Student: The target is a DUF86 domain-containing protein from Alphaproteobacteria: MPSKASDPYRRLIDIRDNIRFAHSFVEGLTYEAFSGNLLVFYGVTRRLEIISEASRGLPAELKERHSHIQWSAIAGAGNVYRHDNVYRHDYEAVERRLIWGTIHERLPELLAVVEQELAGSSE

The starting minibinder is: MTREEALRELVDILPFIRRYMERRYRESGSGASPEEIERNIRNAQRQAIEPFLTDPRFRRYLD

Co-folded model of the target and the binder:
Amino acid sequence: MPSKASDPYRRLIDIRDNIRFAHSFVEGLTYEAFSGNLLVFYGVTRRLEIISEASRGLPAELKERHSHIQWSAIAGAGNVYRHDNVYRHDYEAVERRLIWGTIHERLPELLAVVEQELAGSSE
Amino acid sequence: MTREEALRELVDILPFIRRYMERRYRESGSGASPEEIERNIRNAQRQAIEPFLTDPRFRRYLD
Repeated sequence: MPSKASDPYRRLIDIRDNIRFAHSFVEGLTYEAFSGNLLVFYGVTRRLEIISEASRGLPAELKERHSHIQWSAIAGAGNVYRHDNVYRHDYEAVERRLIWGTIHERLPELLAVVEQELAGSSE
Repeated sequence: MTREEALRELVDILPFIRRYMERRYRESGSGASPEEIERNIRNAQRQAIEPFLTDPRFRRYLD
């Protein structure tokens, strides 16, 4: 039994739940309020890490059915604090802006896809 | 957010903050002492969970 990617259905559930969680953290917030709140910032950043990892294990066939989703961008979203950003004195501001954009611009589309796939497989 | 989800978040976010900050210190080359790094991580962890103790939006999940 594969231990890492045994169930696409479970990955879809993880993605759905964590998108909803991320959105609840930022609900009603401006970017400035998001950026200045450690619970919100770390909370949504952790949610993105989980979403990214779960998305990397989804079947290629599923991703091909939804080619309007930028799957590589989703898979890389948890890596916004990678080495290539560390040499800037403003790297936290860049990271926060990227996370904010992902939450509001990419996650809603992904959520719709995930909910559609779950409804089709909920037998 | 349910109470169970809030408790899971509290448990989950603390090790994440440590992993996140350790990576940043390692990659930044800051030169901070191990004791300073540990103090800063602990302070960030404390600040991040404080809203569950004091902010009505989050505190209600523990009641």

Tutor: All structures and binding outcomes here are computed, not measured.

Student: What does E9->N do in the binder's first helix?

Tutor: E9 has no reliable contacts, since the starting design cannot be placed confidently. The replacement is a large predicted gain and gives us our working design. N9 lies against target F21 and F25 and hydrogen-bonds to R47. A short, neutral amide probably suits this partly aromatic site.

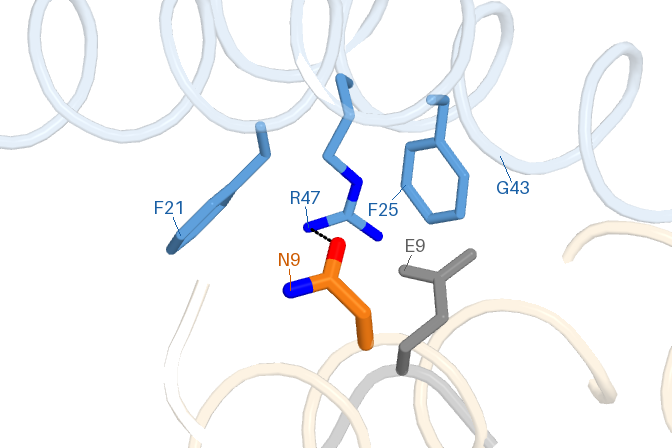
Binder E9->N beside target F21, F25 and R47, with the old side chain gray, the new one orange and target residues blue. Here and below, any dashes link polar atoms that lie close in one sampled model; the text follows the consensus of the predictions, so the two can differ.

Student: What about I17->V + P51->A? I17 touches target Y42, and P51, in helix two, touches target L39.

Tutor: The pair is predicted to be advantageous and is kept. Both contacts persist, binder I13 reaches target F25, and binder R60 pairs with target E27, though binder R24 loses target E92. Removing proline may steady the helix, but neither replacement is tested alone.

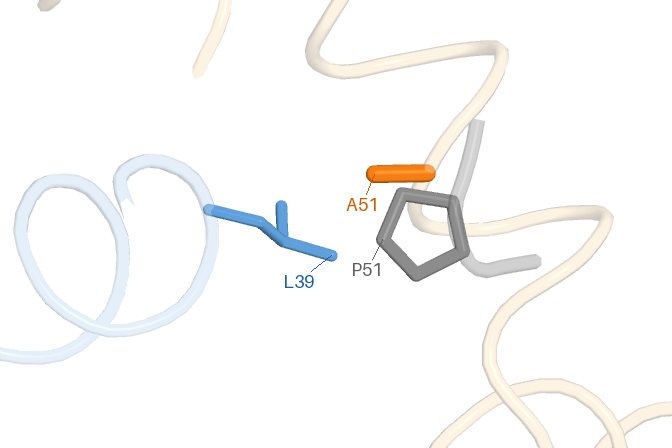
Binder P51->A beside target L39.

Student: Next is I13->Y + A51->Y + Y61->Q. I13 contacts target F25 and G43, A51 meets L39, and Y61, in helix three, grazes S24.

Tutor: This variant is predicted to bind much more weakly and has no dependable placement. The tyrosines may crowd the interface, though the blame cannot be divided.

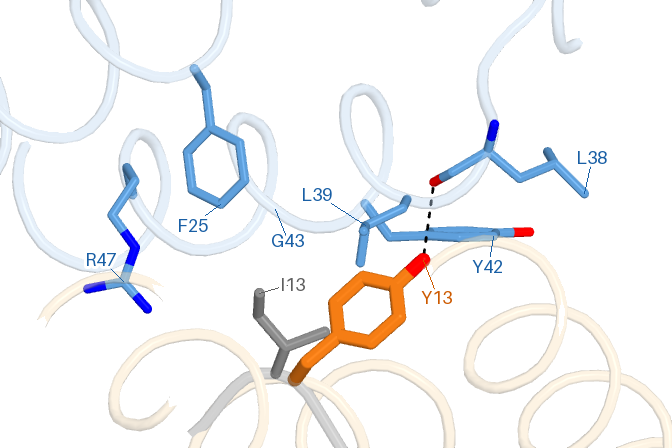
Binder I13->Y near target F25, Y42 and G43.

Student: And R57->F + F58->L? R57 hydrogen-bonds to the backbone of target F25 and touches L29, while F58 rests on F25, L39 and V40.

Tutor: That is a large predicted loss. F57 touches target S24 instead, L58 misses V40, and binder I13 leaves F25. Losing both the hydrogen bond and some hydrophobic coverage plausibly loosens this end.

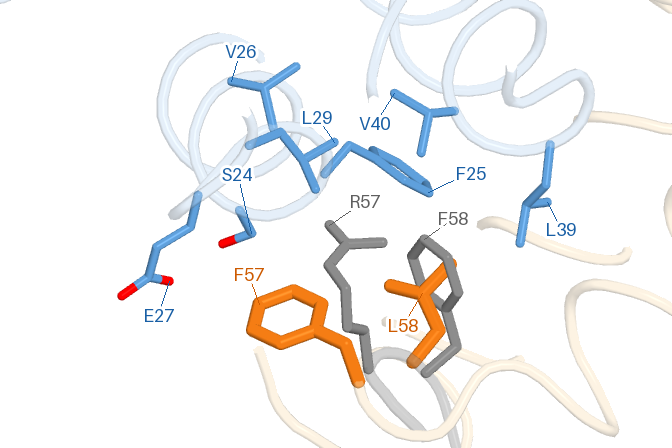
Binder R57->F + F58->L near target S24, F25, L39 and V40.

Student: How does A48->E + F58->M fare? Binder A48 only brushes target L39, beside the patch F58 covers.

Tutor: It is predicted to be very damaging, leaving the binding arrangement uncertain. A charge beside leucine could be costly, as could trading a flat ring for flexible methionine.

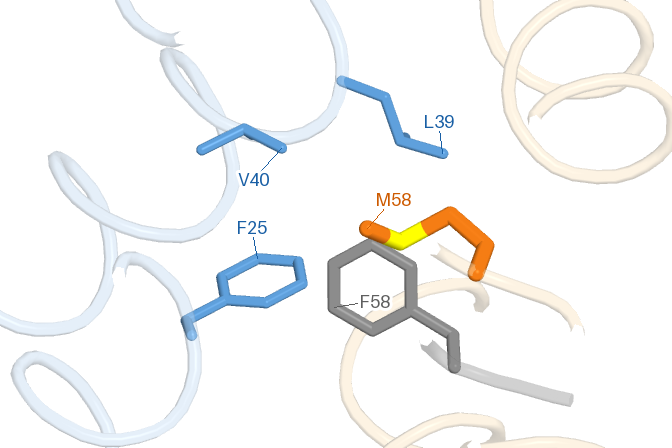
Binder F58->M beside target F25, L39 and V40.

Student: Take R19->H + A48->L. Binder R19 forms a salt bridge with target E49 but sits near positive R46, and A48 has its faint L39 contact.

Tutor: The model predicts weaker binding. L48 reaches target L39 and Y42, and binder I13 gains Y42, but H19 has no stable partner and binder N9 loses F21. The lost salt bridge may outweigh the added packing, or leucine may fit poorly.

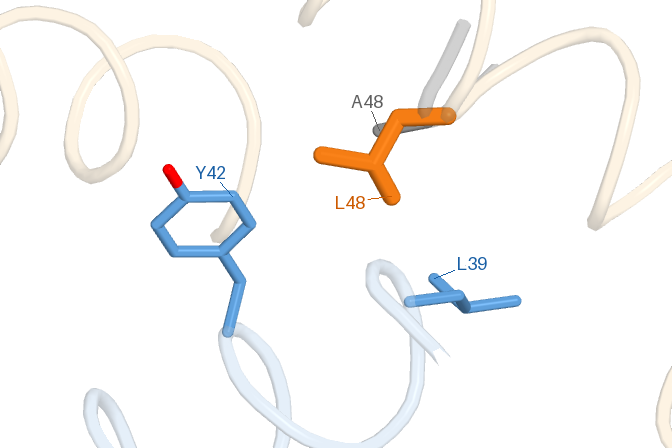
Binder A48->L beside target L39 and Y42.

Student: What of I13->R + Y20->E + F58->M? I13 and F58 share target F25, while Y20 lies against F41, Y42 and E95, hydrogen-bonding to the last.

Tutor: The predicted loss is large, and no trustworthy pose emerges. R13 would approach positive target R46, and E20 negative E95, so repulsion may compound the loss of hydrophobic contact.

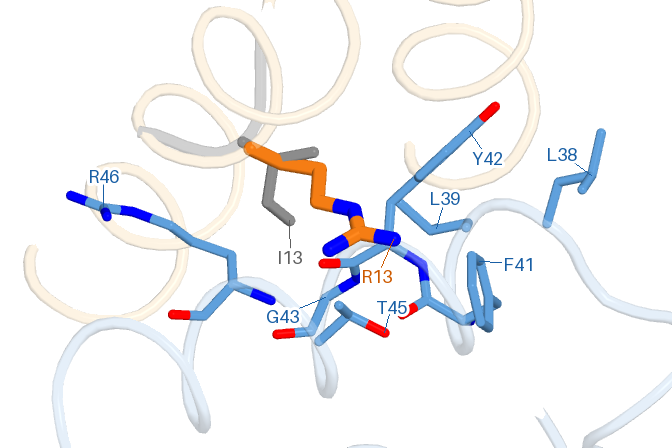
Binder I13->R near target Y42, G43 and R46, with the variant overlaid on the earlier design's pose.

Student: Does A6->L matter? Binder A6 has no lasting contact with the target.

Tutor: It is predicted to be highly damaging. L6 makes no lasting contact either, yet binder I13 loses target F25 and binder F58 loses V40. The contacts do not show why, but the extra bulk might disturb the binder's own fold.

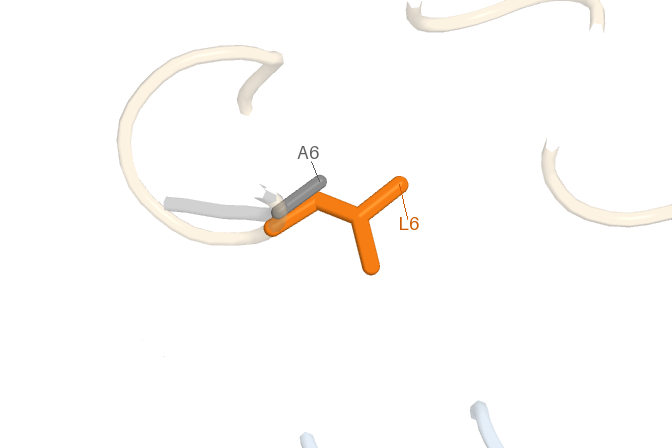
Binder A6->L, with no target residue close enough to draw.

Student: Now R23->T + R42->E + A48->V. R23 touches target Y81, binder R42 has no steady partner, and A48 skims target L39.

Tutor: This variant is predicted to bind far more tightly and becomes the working design. T23 contacts target Y81 and R82, V48 covers L38 and L39, and E42 stays unengaged. Binder I13 gains Y42 and binder Q47 gains L38, although the bridge from R60 to target E27 goes. Compact packing and less positive charge near an arginine-rich site may both help, but no single replacement can be credited.

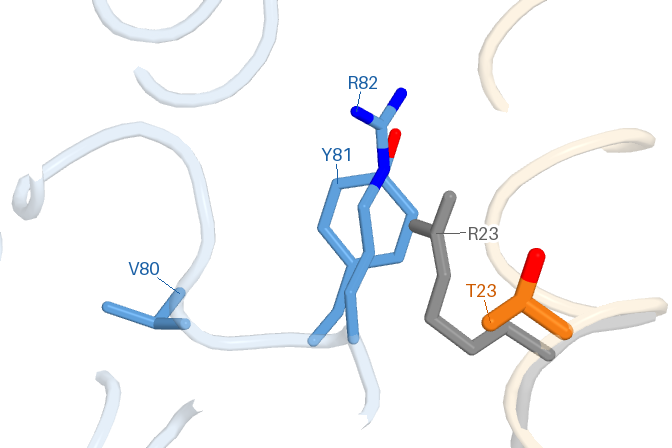
Binder R23->T beside target V80, Y81 and R82.

Student: What happens with R24->L? Binder R24 lies against target Y81 and Y91 and pairs with E95.

Tutor: It is predicted to be tolerated, with no clear change, so R24 stays. L24 retains only Y91, and binder Y20 loses its packing against E95. This salt bridge appears dispensable.

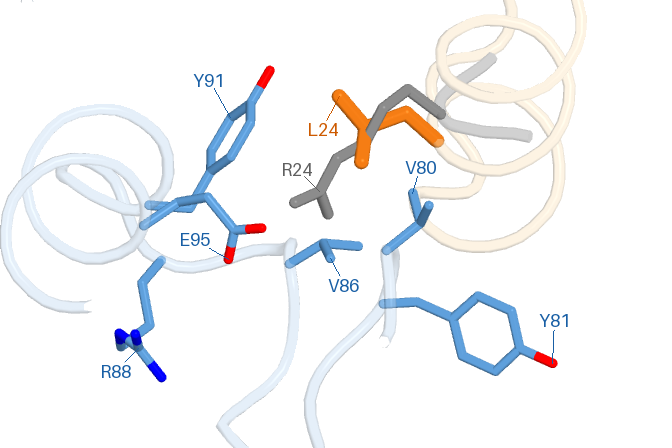
Binder R24->L near target Y81, Y91 and E95.

Student: Consider E5->D + I13->L + Q47->T. E5 touches target F21, I13 spans F25, Y42 and G43, and Q47 meets L38.

Tutor: Together they give a predicted loss. D5 and T47 keep their partners, whereas L13 misses F25. That suggests position 13, without isolating it.

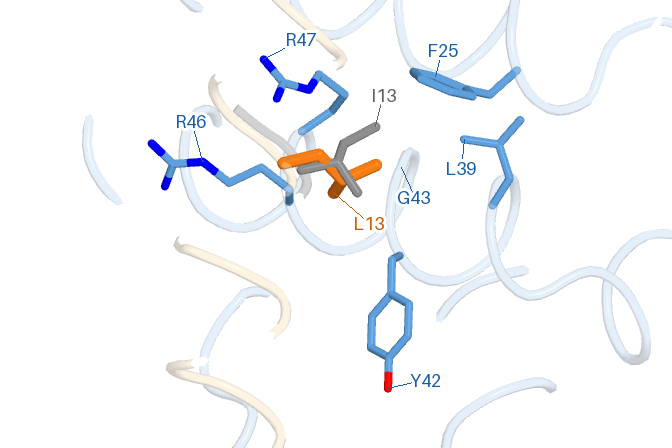
Binder I13->L near target F25, Y42 and G43.

Student: And E5->I + V48->L, where E5 contacts target F21 and V48 contacts L38 and L39?

Tutor: Predicted binding is much weaker. I5 loses F21 and L48 loses L38. Binder I13 gains target R46, but binder N9, R24 and Q47 let go of F25, Y81 and L38, respectively. Such scattered changes suggest that the whole binder shifts, through either replacement or both.

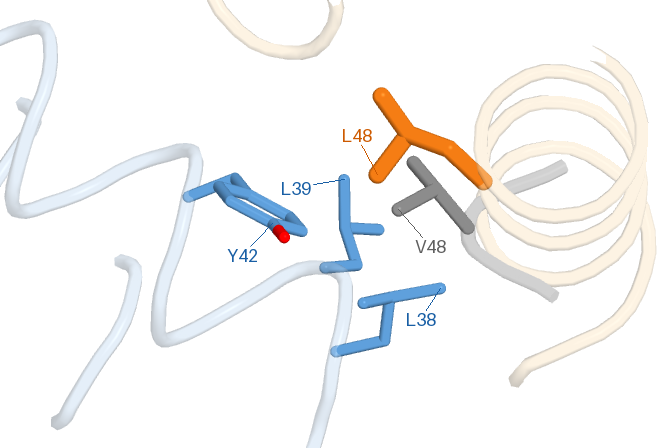
Binder V48->L beside target L38, L39 and Y42.

Student: What does I13->L do alone, given I13's contacts with target F25, Y42 and G43?

Tutor: It is predicted to be damaging. L13 exchanges F25 for R46, and binder V48 moves from target L39 to Y42. The two side chains are isomers, so shape probably matters, with isoleucine's branch near the backbone fitting better.

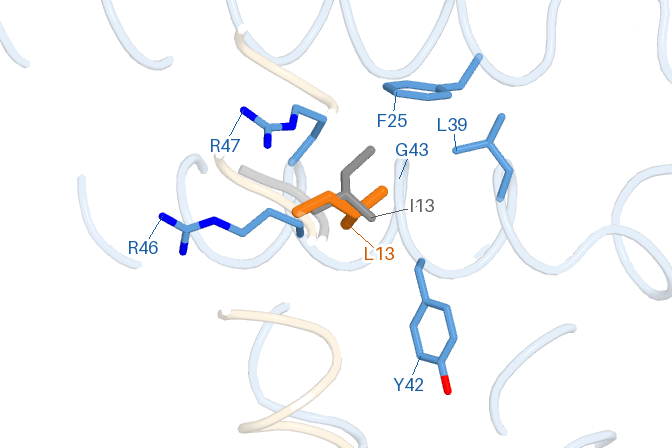
Binder I13->L near target F25, Y42, G43 and R46.

Student: How about N9->E? Binder N9 currently sits against target F25 and R47, hydrogen-bonding to the arginine.

Tutor: The reversal is a large predicted loss. E9 forms a salt bridge with R47 but gives up F25, and binder E5 loses target F21. Charge pairing apparently cannot make up for a poorer fit beside the rings.

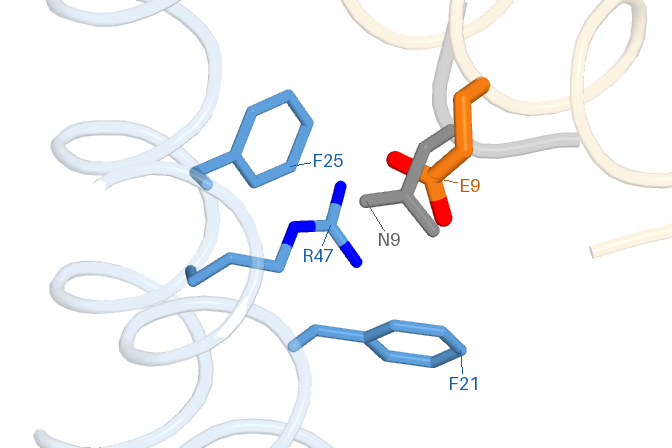
Binder N9->E near target F21, F25 and R47.

Student: Then N9->S + D12->N? N9 has those same partners, and binder D12 forms salt bridges with target R46 and R47.

Tutor: The variant is predicted to bind far more weakly. S9 keeps the hydrogen bond to R47 but loses the packing, and N12 has no stable contact. Serine may be too small, and the arginines probably favor a charge at position 12.

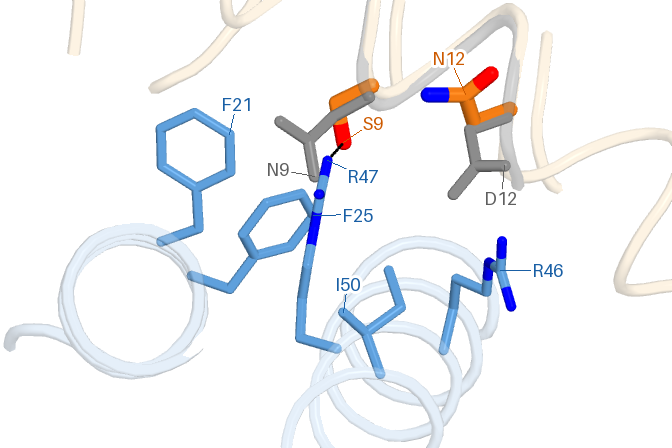
Binder N9->S + D12->N near target F25, R46 and R47.

Student: What about F16->Q + R19->E? F16 nestles among target Y42, T45, R46, E49 and Y81, while R19 pairs with E49 close to positive R46 and R82.

Tutor: They are predicted to be severely damaging. Q16 hydrogen-bonds to T45, E49 and Y81 and still touches R46, while E19 merely grazes Y81. Binder D12 loses its R46 bridge, and binder T23 and R24 leave Y81. The new hydrogen bonds seem a poor trade for the ring and salt bridges.

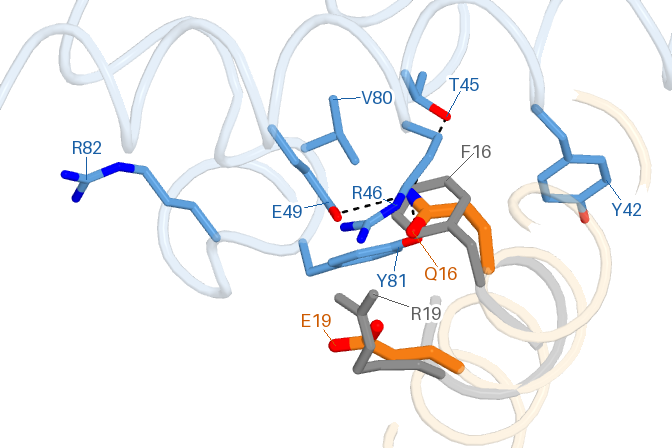
Binder F16->Q + R19->E near target Y42, T45, R46, E49 and Y81.

Student: And Y20->F? Binder Y20 contacts target F41, Y42, Y81 and E95, with a hydrogen bond to E95.

Tutor: It is predicted to be about neutral and is not carried forward. F20 keeps the aromatic neighbors but loses E95, and binder R24 slips off Y81. The hydroxyl seems optional while the ring remains.

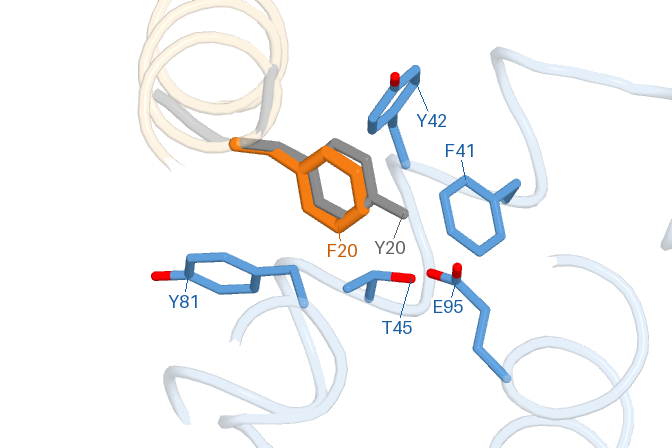
Binder Y20->F near target F41, Y42, Y81 and E95.

Student: Which design is best overall?

Tutor: The one carrying E9->N + I17->V + R23->T + R42->E + A48->V + P51->A, predicted to bind far more tightly than the start, with a confidently modelled interface: MTREEALRNLVDILPFVRRYMETRYRESGSGASPEEIERNIENAQRQVIEAFLTDPRFRRYLD

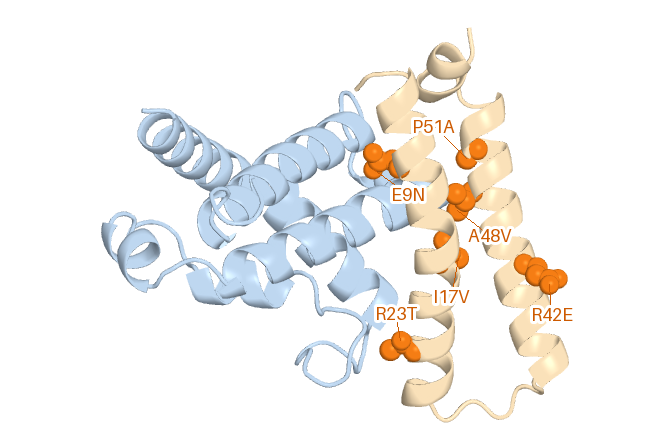
The final complex, with the target pale blue, the binder pale orange and side chains that differ from the start as orange spheres.

Student: So what does this target want from a binder?

Tutor: The predictions favor close-fitting hydrophobic contact supported by well-placed polar groups. In the first helix, the clearest preferences are neutral N9 against target F25 and R47, and isoleucine at 13 over target F25, Y42 and G43. Evidence from combined replacements supports negative D12 by target R46 and R47, aromatic F16 beside Y42 and Y81, and positive R19 by E49. Either tyrosine or phenylalanine serves at binder position 20, and pairing with target E95 appears optional.

In the other helices, also judging from combined replacements, the predictions favor compact V48 and A51 on the target's L38 and L39 patch, F58 over target F25, L39 and V40, and R57 bonding to the F25 backbone. They argue against glutamate at binder position 9, leucine at 6 or 13, and probably against charge or excess bulk at the snug hydrophobic contacts.